# A minibinder against a bacterial DUF523 protein

The site on this bacterial DUF523 domain-containing protein posed a mixed chemical problem. A binder had to cover exposed hydrophobic side chains, satisfy the backbone of a glycine-containing loop, and accommodate a helix carrying both acidic and basic residues. All structures and binding changes here were computed, not measured.

Target sequence: MFLVSACLAGINSRYDGKDNRIKHFQDLVAMGKALPVCPEQLGGLSTPREPIELVGGDGEDILNGRAKAIGRSGADYTKELLRGAEEVLKIAALVRAGTVFFKDDSPSCGCVHIKAGGRRIRGRGVTAAVLIKNGIKVEAVNNLQSTIDNSRI

Starting binder: QERALTFRSFDEDDDPNEAQAENYYRTLRTIREFLERARRKRSPEEAERESEDERKLLAYLDASERRVRRRRRRLAS

Folding the sequences together gives this model.
């Protein structure tokens, strides 16, 4: 069984209460071949919620105590993002997920790009960093690109 | 991997507030609902092949929901 970012399956889990639905991933969830997860919701964050950026580094720097996850208000959500990452890791272990399909550019799910200091940079989100450290393959999904990126699943 | 996993529940980790616990509980219910819908659509053969992992997941979801409910009752008293 795979894991997928809940928003890719059509769940309104984004910080703004919208989705990033891609039919292929929604169909995988409907067939029971993928399980929808949102690390930020599993960490106890609301939907909708203020947008969060990583400050001082990426998800690996969060794990090493060098960076923080900061909301637009200045509130610190580092603990919540770490909690959500641990919950996703537990679920991945229970279903023996070797691969996950995550929405890129997320402070939790991003695996190639994140937002830091108002900019898009290369880096890993908190949950992606935890999963990769634990030997789980994380595949980036970007719904602004062509459907070709998800057709090979 | 098995060695890298630390088994922590939401309510055993840190001291989340009641709103965070409710958001976590609602999220677990959503995951459960998607899994149960998918399970109802399976052939008997498909259900047999995947039952152990899903049984473990369902047991985890049930245990986590019970812990959150017990915590909410204690906080309300």
């Amino acid at each position: 069984m795979f894991l997928v970012s809940a928003c890719l399956a059509g769940i309104n889990s984004r910080y703004d209460g919208k989705d990033n639905r891609i039919k292929h991933f929604q169909d995988l969830v409907a067939m029971g071949k993928a399980l929808p997860v949102c690390p930020e919701q599993l960490g106890g964050l609301s939907t909708p919620r203020e947008p969060i950026e990583l400050v001082g580094g990426d998800g690996e720097d969060i794990l090493n105590g060098r960076a923080k996850a900061i909301g637009r208000s200045g509130a610190d959500y580092t603990k919540e993002l770490l909690r959500g990452a641990e919950e996703v890791l537990k679920i991945a272990a229970l279903v023996r997920a070797g691969t996950v399909f995550f929405k890129d550019d997320s402070p939790s799910c991003g695996c190639v790009h994140i937002k830091a200091g108002g900019r898009r940079i290369r880096g890993r989100g908190v949950t992606a960093a935890v999963l990769i450290k634990n030997g789980i393959k994380v595949e980036a999904v970007n719904n602004l690109q062509s459907t070709i990126d998800n057709s090979r699943i | 991997q098995e060695r890298a996993l630390t088994f922590r529940s939401f309510d055993e980790d840190d001291d989340p507030n009641e709103a965070q616990a409710e958001n976590y509980y609602r999220t677990l219910r959503t995951i459960r609902e998607f899994l149960e819908r998918a399970r109802r659509k399976r052939s008997p053969e498909e259900a047999e092949r995947e039952s152990e992992d899903e049984r473990k997941l369902l047991a985890y979801l049930d245990a986590s929901e019970r812990r959150v409910r017990r915590r909410r009752r204690r906080l309300a008293s």

The binder's first helix ran from the target loop around Gly44 to a hydrophobic patch formed by target Ile11, Val29, Leu35 and Pro36. Its second helix covered target Lys90, Leu94 and Val95, while its N-terminal loop lay along the charged helix, near target Arg83.

## The two helices and the target's glycine loop

The first mutant, phenylalanine 10 to tyrosine with tyrosine 24 to serine, came out behind the starting design in the prediction. Either ring at loop position 10 rested against target Arg83. On the first helix, Ser24 hydrogen-bonded to the backbone of target Leu42 and Gly44, but gave up tyrosine's packing against Leu42 and its hydrogen bond to target Glu87, probably a poor trade.

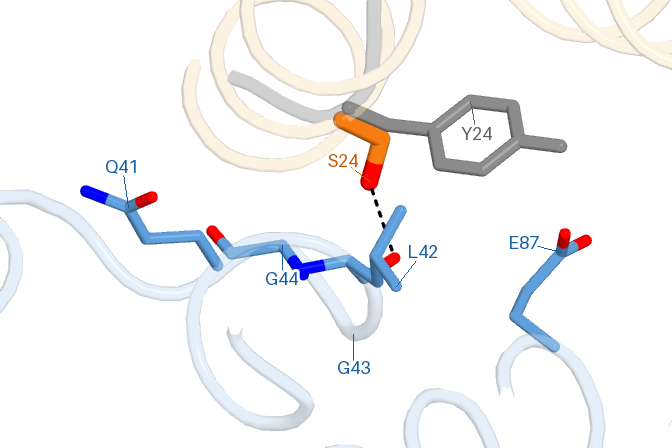
Tyrosine 24 to serine near target Leu42, Gly44 and Glu87, with the old side chain gray, the new one orange and target residues blue. Here and below, any dashes link polar atoms that lie close in one sampled model; the text goes by what most predictions agree on, which may be fewer bonds.

Swapping leucine 28 to phenylalanine and glutamate 50 to aspartate decreased predicted affinity sharply. Phe28, on the first helix, pressed against target Leu42, which leucine had only grazed, while binder Leu57 lost target Leu35. Position 50 made no lasting contact either way. The ring may have been too bulky, but these contacts hardly explained so large a drop.

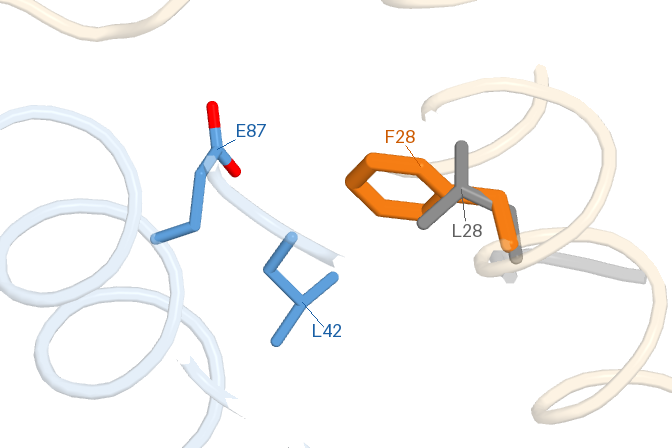
Leucine 28 to phenylalanine, beside target Leu42 and Glu87.

With glutamine 20 to histidine and isoleucine 31 to valine, both on the first helix, predicted affinity decreased. His20 kept glutamine's hydrogen bond to target Glu80 but not the one to Arg83, and Val31 still met target Leu35. Other contacts were both gained and lost, leaving the missing bond and the smaller hydrophobic side chain as plausible causes.

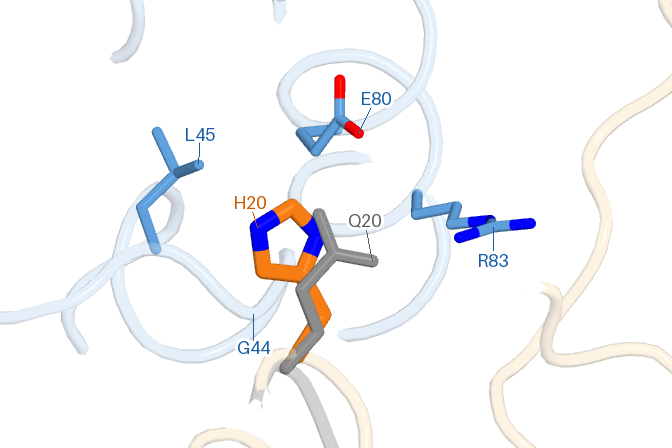
Glutamine 20 to histidine, with target Gly44, Glu80 and Arg83.

A mutant combining leucine 5 to valine, phenylalanine 34 to tyrosine and tyrosine 60 to phenylalanine came out about level in the prediction and was not kept. Val5 let go of target Ala93, and Tyr34 covered the same hydrophobic patch as before. On the second helix, Phe60 exchanged a hydrogen bond to target Glu87 for contact with target Ile91, suggesting that the hydroxyl was dispensable.

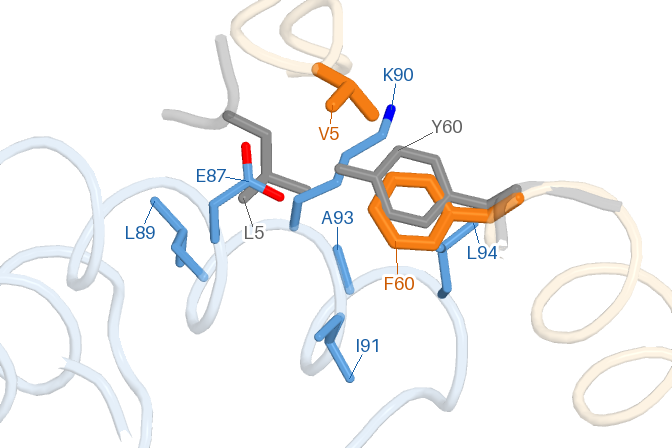
Tyrosine 60 to phenylalanine and leucine 5 to valine, with target Glu87, Ile91 and Ala93.

Changing glutamine 20 to asparagine, asparagine 23 to serine and threonine 30 to phenylalanine put the design far behind in the prediction. Asn20, one methylene shorter, lost the hydrogen bonds to target Glu80 and Arg83. Ser23 bonded to the target backbone at Leu45 instead of Gly44 and covered less of that loop, while Phe30 found no stable partner. Lost reach along the first helix was a likely cause.

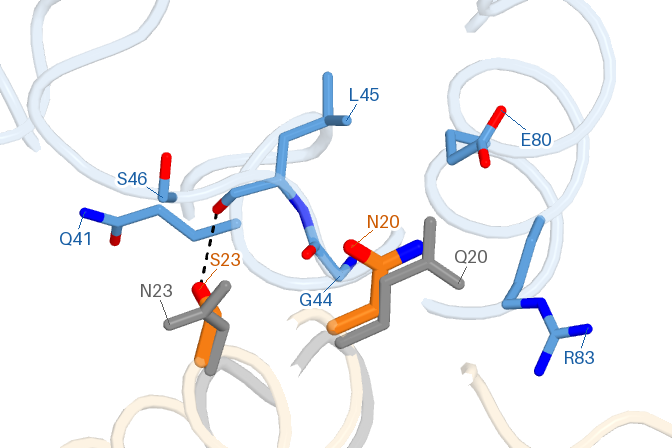
Asparagine 23 to serine and glutamine 20 to asparagine, with target Gly44, Leu45 and Glu80.

Swapping glutamine 20 to arginine, glutamate 45 to alanine and aspartate 53 to asparagine increased predicted affinity, making this the best design so far. Arg20 stayed against target Gly44 and formed a salt bridge with Glu80, while binder Asp13 gained one with target Arg83. On the second helix, Asn53 kept its packing but lost the bridge to target Arg96, and position 45 remained out of contact. Arginine's reach and charge plausibly helped, though its effect was not isolated. All three swaps were carried forward.

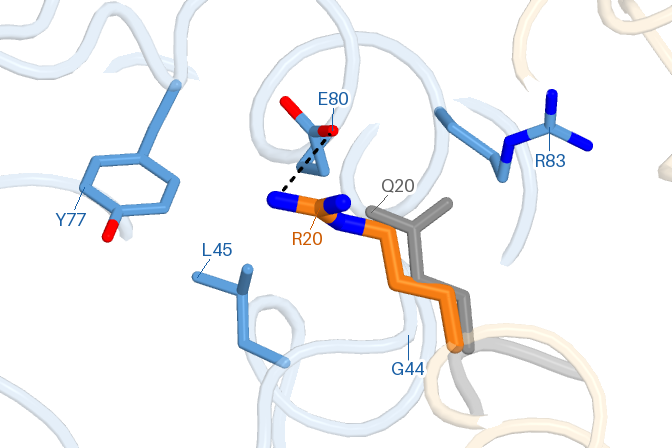
Glutamine 20 to arginine, with target Gly44, Glu80 and Arg83.

## The binder's loops and the neighbouring helical face

Arginine 8 to asparagine with aspartate 15 to glutamine left predicted affinity essentially unchanged from the best design so far, and neither swap was kept. Neither loop position had held the target steadily, and Asn8 merely brushed target Glu87. The bridge from binder Asp13 to target Arg83 disappeared, hinting that it mattered little, although a new hydrogen bond from binder Thr27 may have compensated.

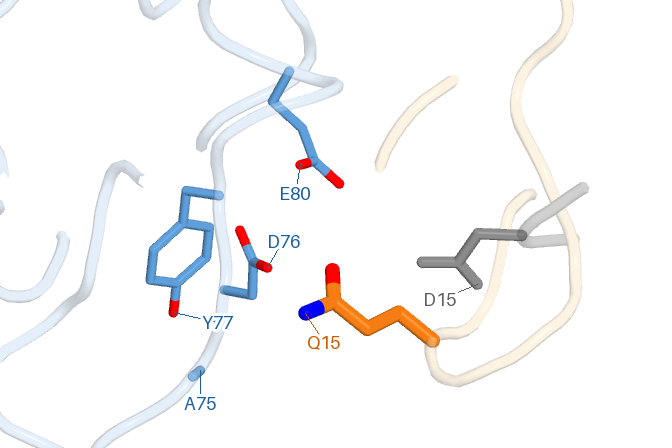
Aspartate 15 to glutamine near target Asp76 and Tyr77, with the old binder overlaid on the new pose.

For asparagine 23 to tyrosine, leucine 35 to phenylalanine and tyrosine 60 to glutamate, predicted affinity decreased steeply. The mutant could not be placed reliably on the target, so its contacts were unknown. Possibly a ring could not fit where binder Asn23 had met the glycine loop, or a carboxylate was unwelcome beside target Glu87 and Leu94.

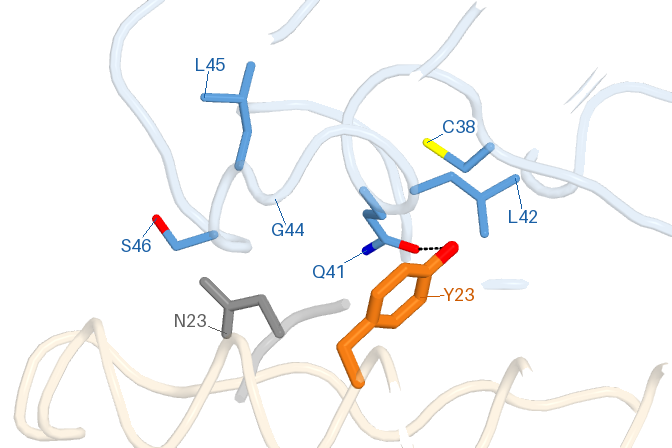
Asparagine 23 to tyrosine, with target Gly44, Leu45 and Ser46.

The mutant carrying aspartate 13 to tyrosine and arginine 42 to isoleucine fell far behind in the prediction. Tyr13 lost the bridge to target Arg83, and Ile42, in the loop between the helices, could not replace arginine's hydrogen bond to the backbone of target Gly32. The binder shifted, and its Phe10 left target Arg83, as though both loops had come loose.

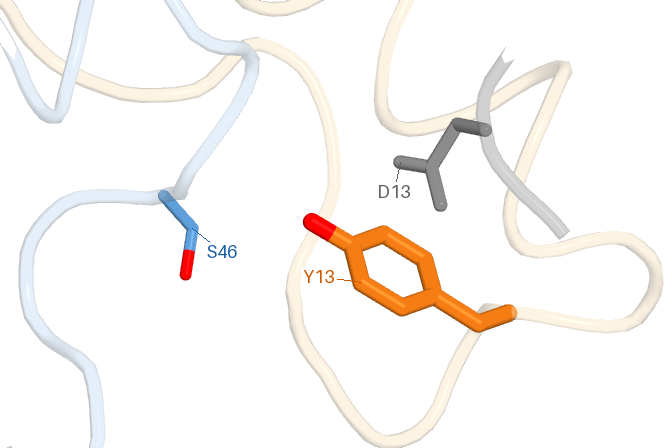
Aspartate 13 to tyrosine and target Ser46, with the old binder overlaid on the new pose.

Phenylalanine 10 to proline, isoleucine 31 to valine and arginine 42 to leucine together brought a large decrease in predicted affinity. Pro10 still lay against target Arg83 and added Gly43, but Val31 no longer reached target Leu42. Position 42 again lost its bond to target Gly32, and nearby binder Glu46 lost a salt bridge to target Lys33, suggesting a weakened hold at that end.

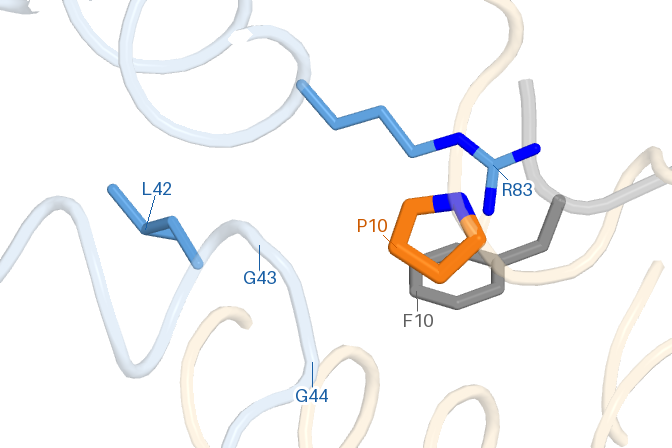
Phenylalanine 10 to proline, with target Gly43 and Arg83.

Pairing phenylalanine 10 to leucine with arginine 42 to aspartate also left the design far behind in the prediction. Leu10 preserved contact with target Arg83, whereas Asp42 had no steady partner and binder Asn53 slipped off target Val95. Like isoleucine and leucine, aspartate lacks a side-chain donor for a backbone carbonyl, which made the loss of Arg42 the common suspect.

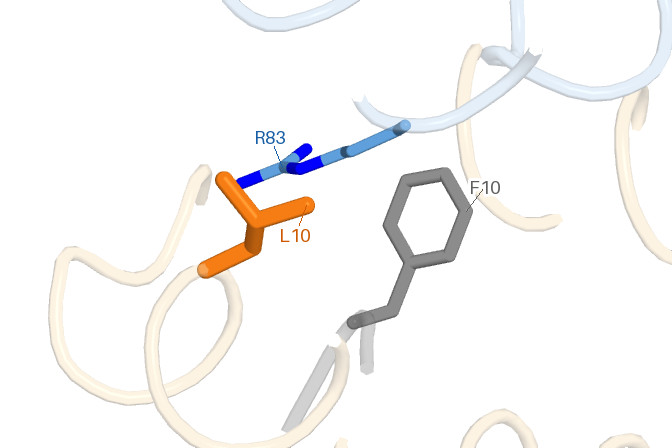
Phenylalanine 10 to leucine near target Arg83, with the old binder overlaid on the new pose.

With aspartate 13 to serine, arginine 20 to asparagine and tyrosine 24 to arginine, predicted affinity decreased. Ser13 lost target Arg83, and Asn20 offered target Glu80 a hydrogen bond in place of a salt bridge. Arg24 bonded to the target backbone at Leu42 and Gly43 rather than to Glu87, and brought its positive charge close to target Arg83, probably at some cost.

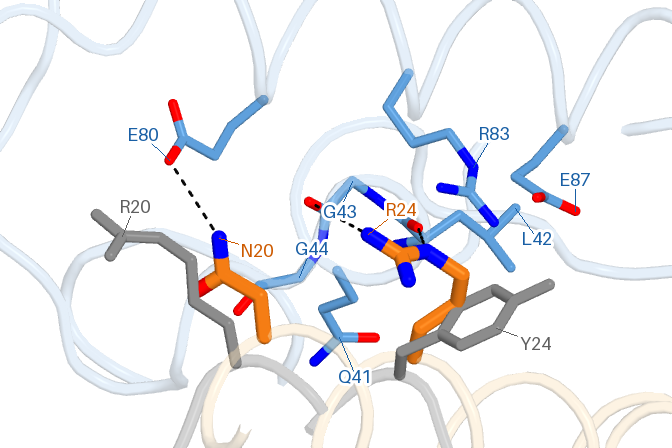
Tyrosine 24 to arginine and arginine 20 to asparagine, with target Glu80, Arg83 and Glu87.

## Along the target's charged helix and its flanks

Swapping threonine 30 to arginine and tyrosine 60 to tryptophan put the mutant ahead in the prediction, and both swaps joined the best design so far. Where threonine had made no steady contact, Arg30 stretched from the first helix to lie against target Ile11 and hydrogen-bond to Gln41. Trp60 gave up the hydrogen bond to target Glu87 but spread across Glu87, Lys90, Ile91 and Leu94. Longer reach, broader coverage or both could have supplied the gain.

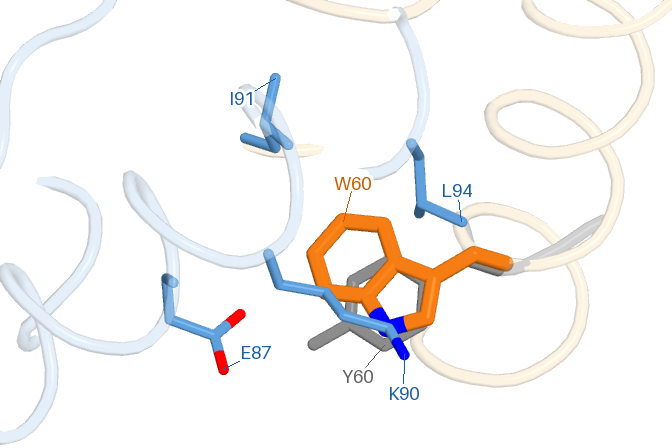
Tyrosine 60 to tryptophan, with target Glu87, Lys90, Ile91 and Leu94.

Against that design, phenylalanine 7 to tyrosine, arginine 8 to leucine and lysine 56 to arginine decreased predicted affinity. In the N-terminal loop, Tyr7 left target Lys90 for Arg83 and a hydrogen bond to Glu87, while position 8 stayed marginal. Arg56 bonded to the backbone of target Leu94, which lysine had only skimmed, but approached target Arg96. Repulsion or the relocated ring may have outweighed the new bonds.

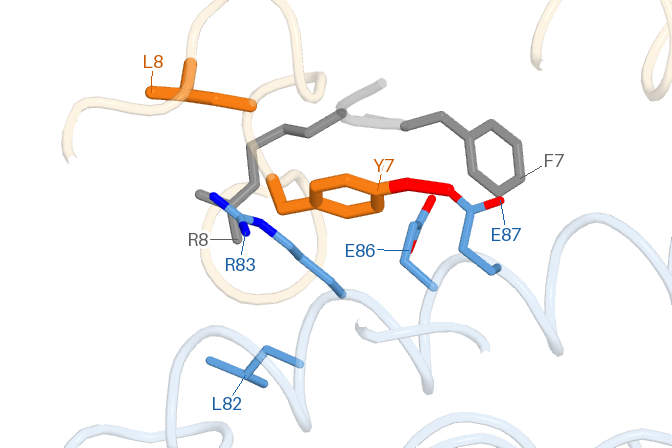
Phenylalanine 7 to tyrosine and arginine 8 to leucine near target Arg83, Glu86 and Glu87, with the old binder overlaid on the new pose.

A mutant with threonine 6 to glutamate, asparagine 53 to aspartate and glutamate 54 to arginine came out far behind in the prediction. Asp53 restored the salt bridge to target Arg96, while positions 6 and 54 lost only glancing contacts. The first helix, however, lost contacts with target Ala30, Gly32 and Leu42, so the damage may have been indirect.

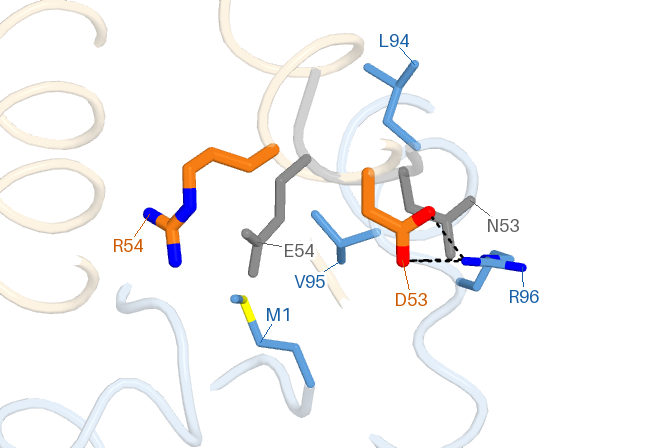
Asparagine 53 to aspartate and glutamate 54 to arginine, with target Met1, Val95 and Arg96.

## The first helix opposite target Glu80 and Arg83

Changing phenylalanine 10 to glycine, tyrosine 24 to arginine and glutamate 54 to valine decreased predicted affinity greatly. Gly10 lost both packing and a backbone hydrogen bond with target Arg83, perhaps leaving the loop more flexible. Arg24 again sat near that arginine and lacked the bond to target Glu87. Val54 only grazed target Leu94, and binder Arg42 released target Gly32, so several losses probably added up.

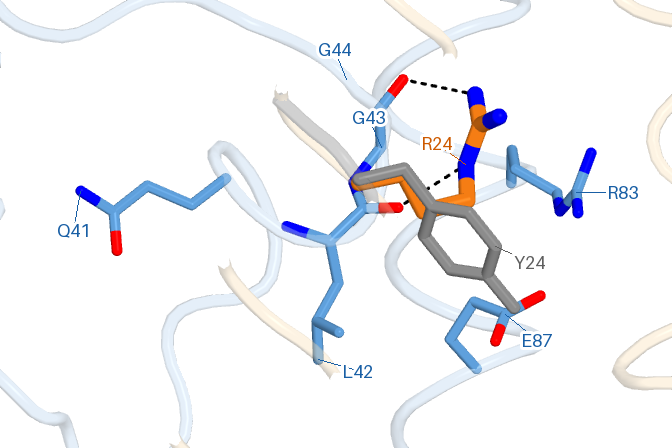
Tyrosine 24 to arginine, with target Leu42, Gly43 and Arg83.

The combination of aspartate 13 to glutamate, arginine 20 to leucine and arginine 30 to isoleucine came out behind in the prediction. Leu20 still touched target Gly44 but could not pair with Glu80, and Ile30 lost target Ile11 and Gln41. Since binder Asp13 had been marginal by then, the two missing arginines were the likelier explanation.

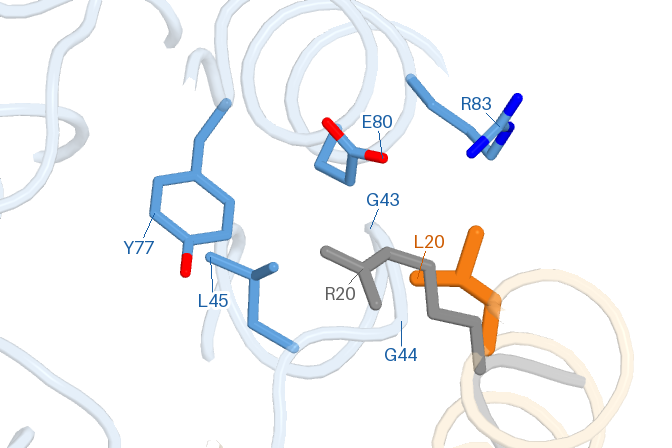
Arginine 20 to leucine, with target Gly44 and Glu80.

With tyrosine 24 to lysine and lysine 41 to valine, predicted affinity decreased. Lys24 kept neither the packing against target Leu42 nor the bond to Glu87, and placed a like charge near target Arg83. Val41, at the end of the first helix, retained target Met31 but lost Ala30. Both swaps could have contributed.

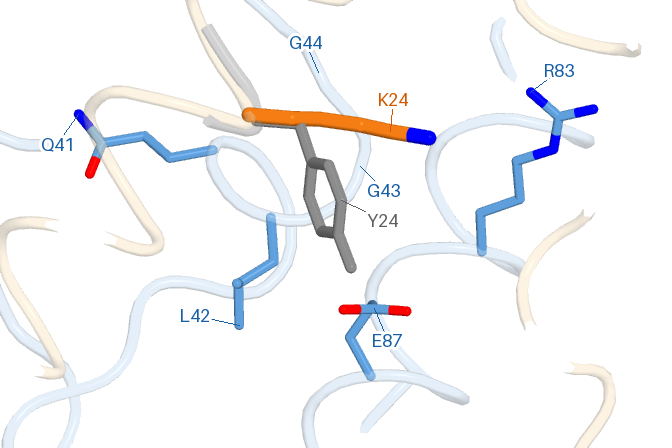
Tyrosine 24 to lysine, with target Leu42, Arg83 and Glu87.

## The whole interface

The best design overall, with a confidently predicted interface, carried glutamine 20 to arginine, threonine 30 to arginine, glutamate 45 to alanine, aspartate 53 to asparagine and tyrosine 60 to tryptophan.

Final binder: QERALTFRSFDEDDDPNEARAENYYRTLRRIREFLERARRKRSPAEAERESENERKLLAWLDASERRVRRRRRRLAS

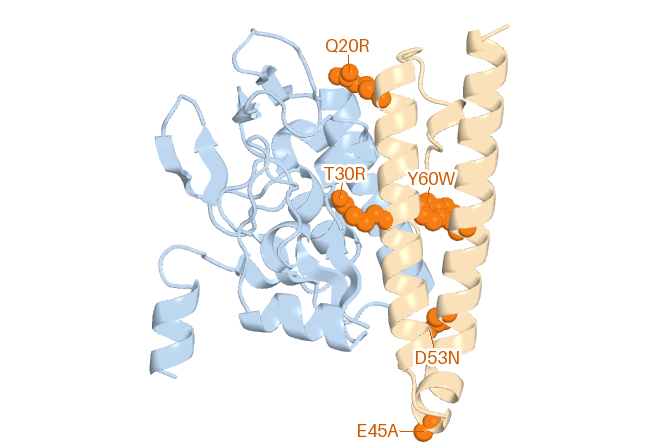
The final complex, with the target pale blue, the binder pale orange and side chains that differ from the start as orange spheres.

Because every mutant combined swaps, preferences at single positions remained inferences. The predictions favored long hydrogen-bond donors at the polar sites: binder Arg20 for target Glu80, Arg30 for target Gln41 and Arg42 for the backbone of target Gly32. They also favored keeping the compact amide of binder Asn23 against the glycine loop.

Among aromatics, they favored binder Tyr24, spanning target Leu42 and Glu87, and a ring at position 60 over target Lys90 and Leu94, with tryptophan in the best design. Binder Ile31, Phe34 and Leu57 covered the hydrophobic surface, while Phe7 and Phe10 rested along the charged helix.

The predictions went against designs that removed binder Arg42, shortened positions 20, 23 or 31, or put positive charge at 24 or 56, beside target arginines. A new hydrogen bond or salt bridge often failed to raise predicted affinity when existing packing was lost with it.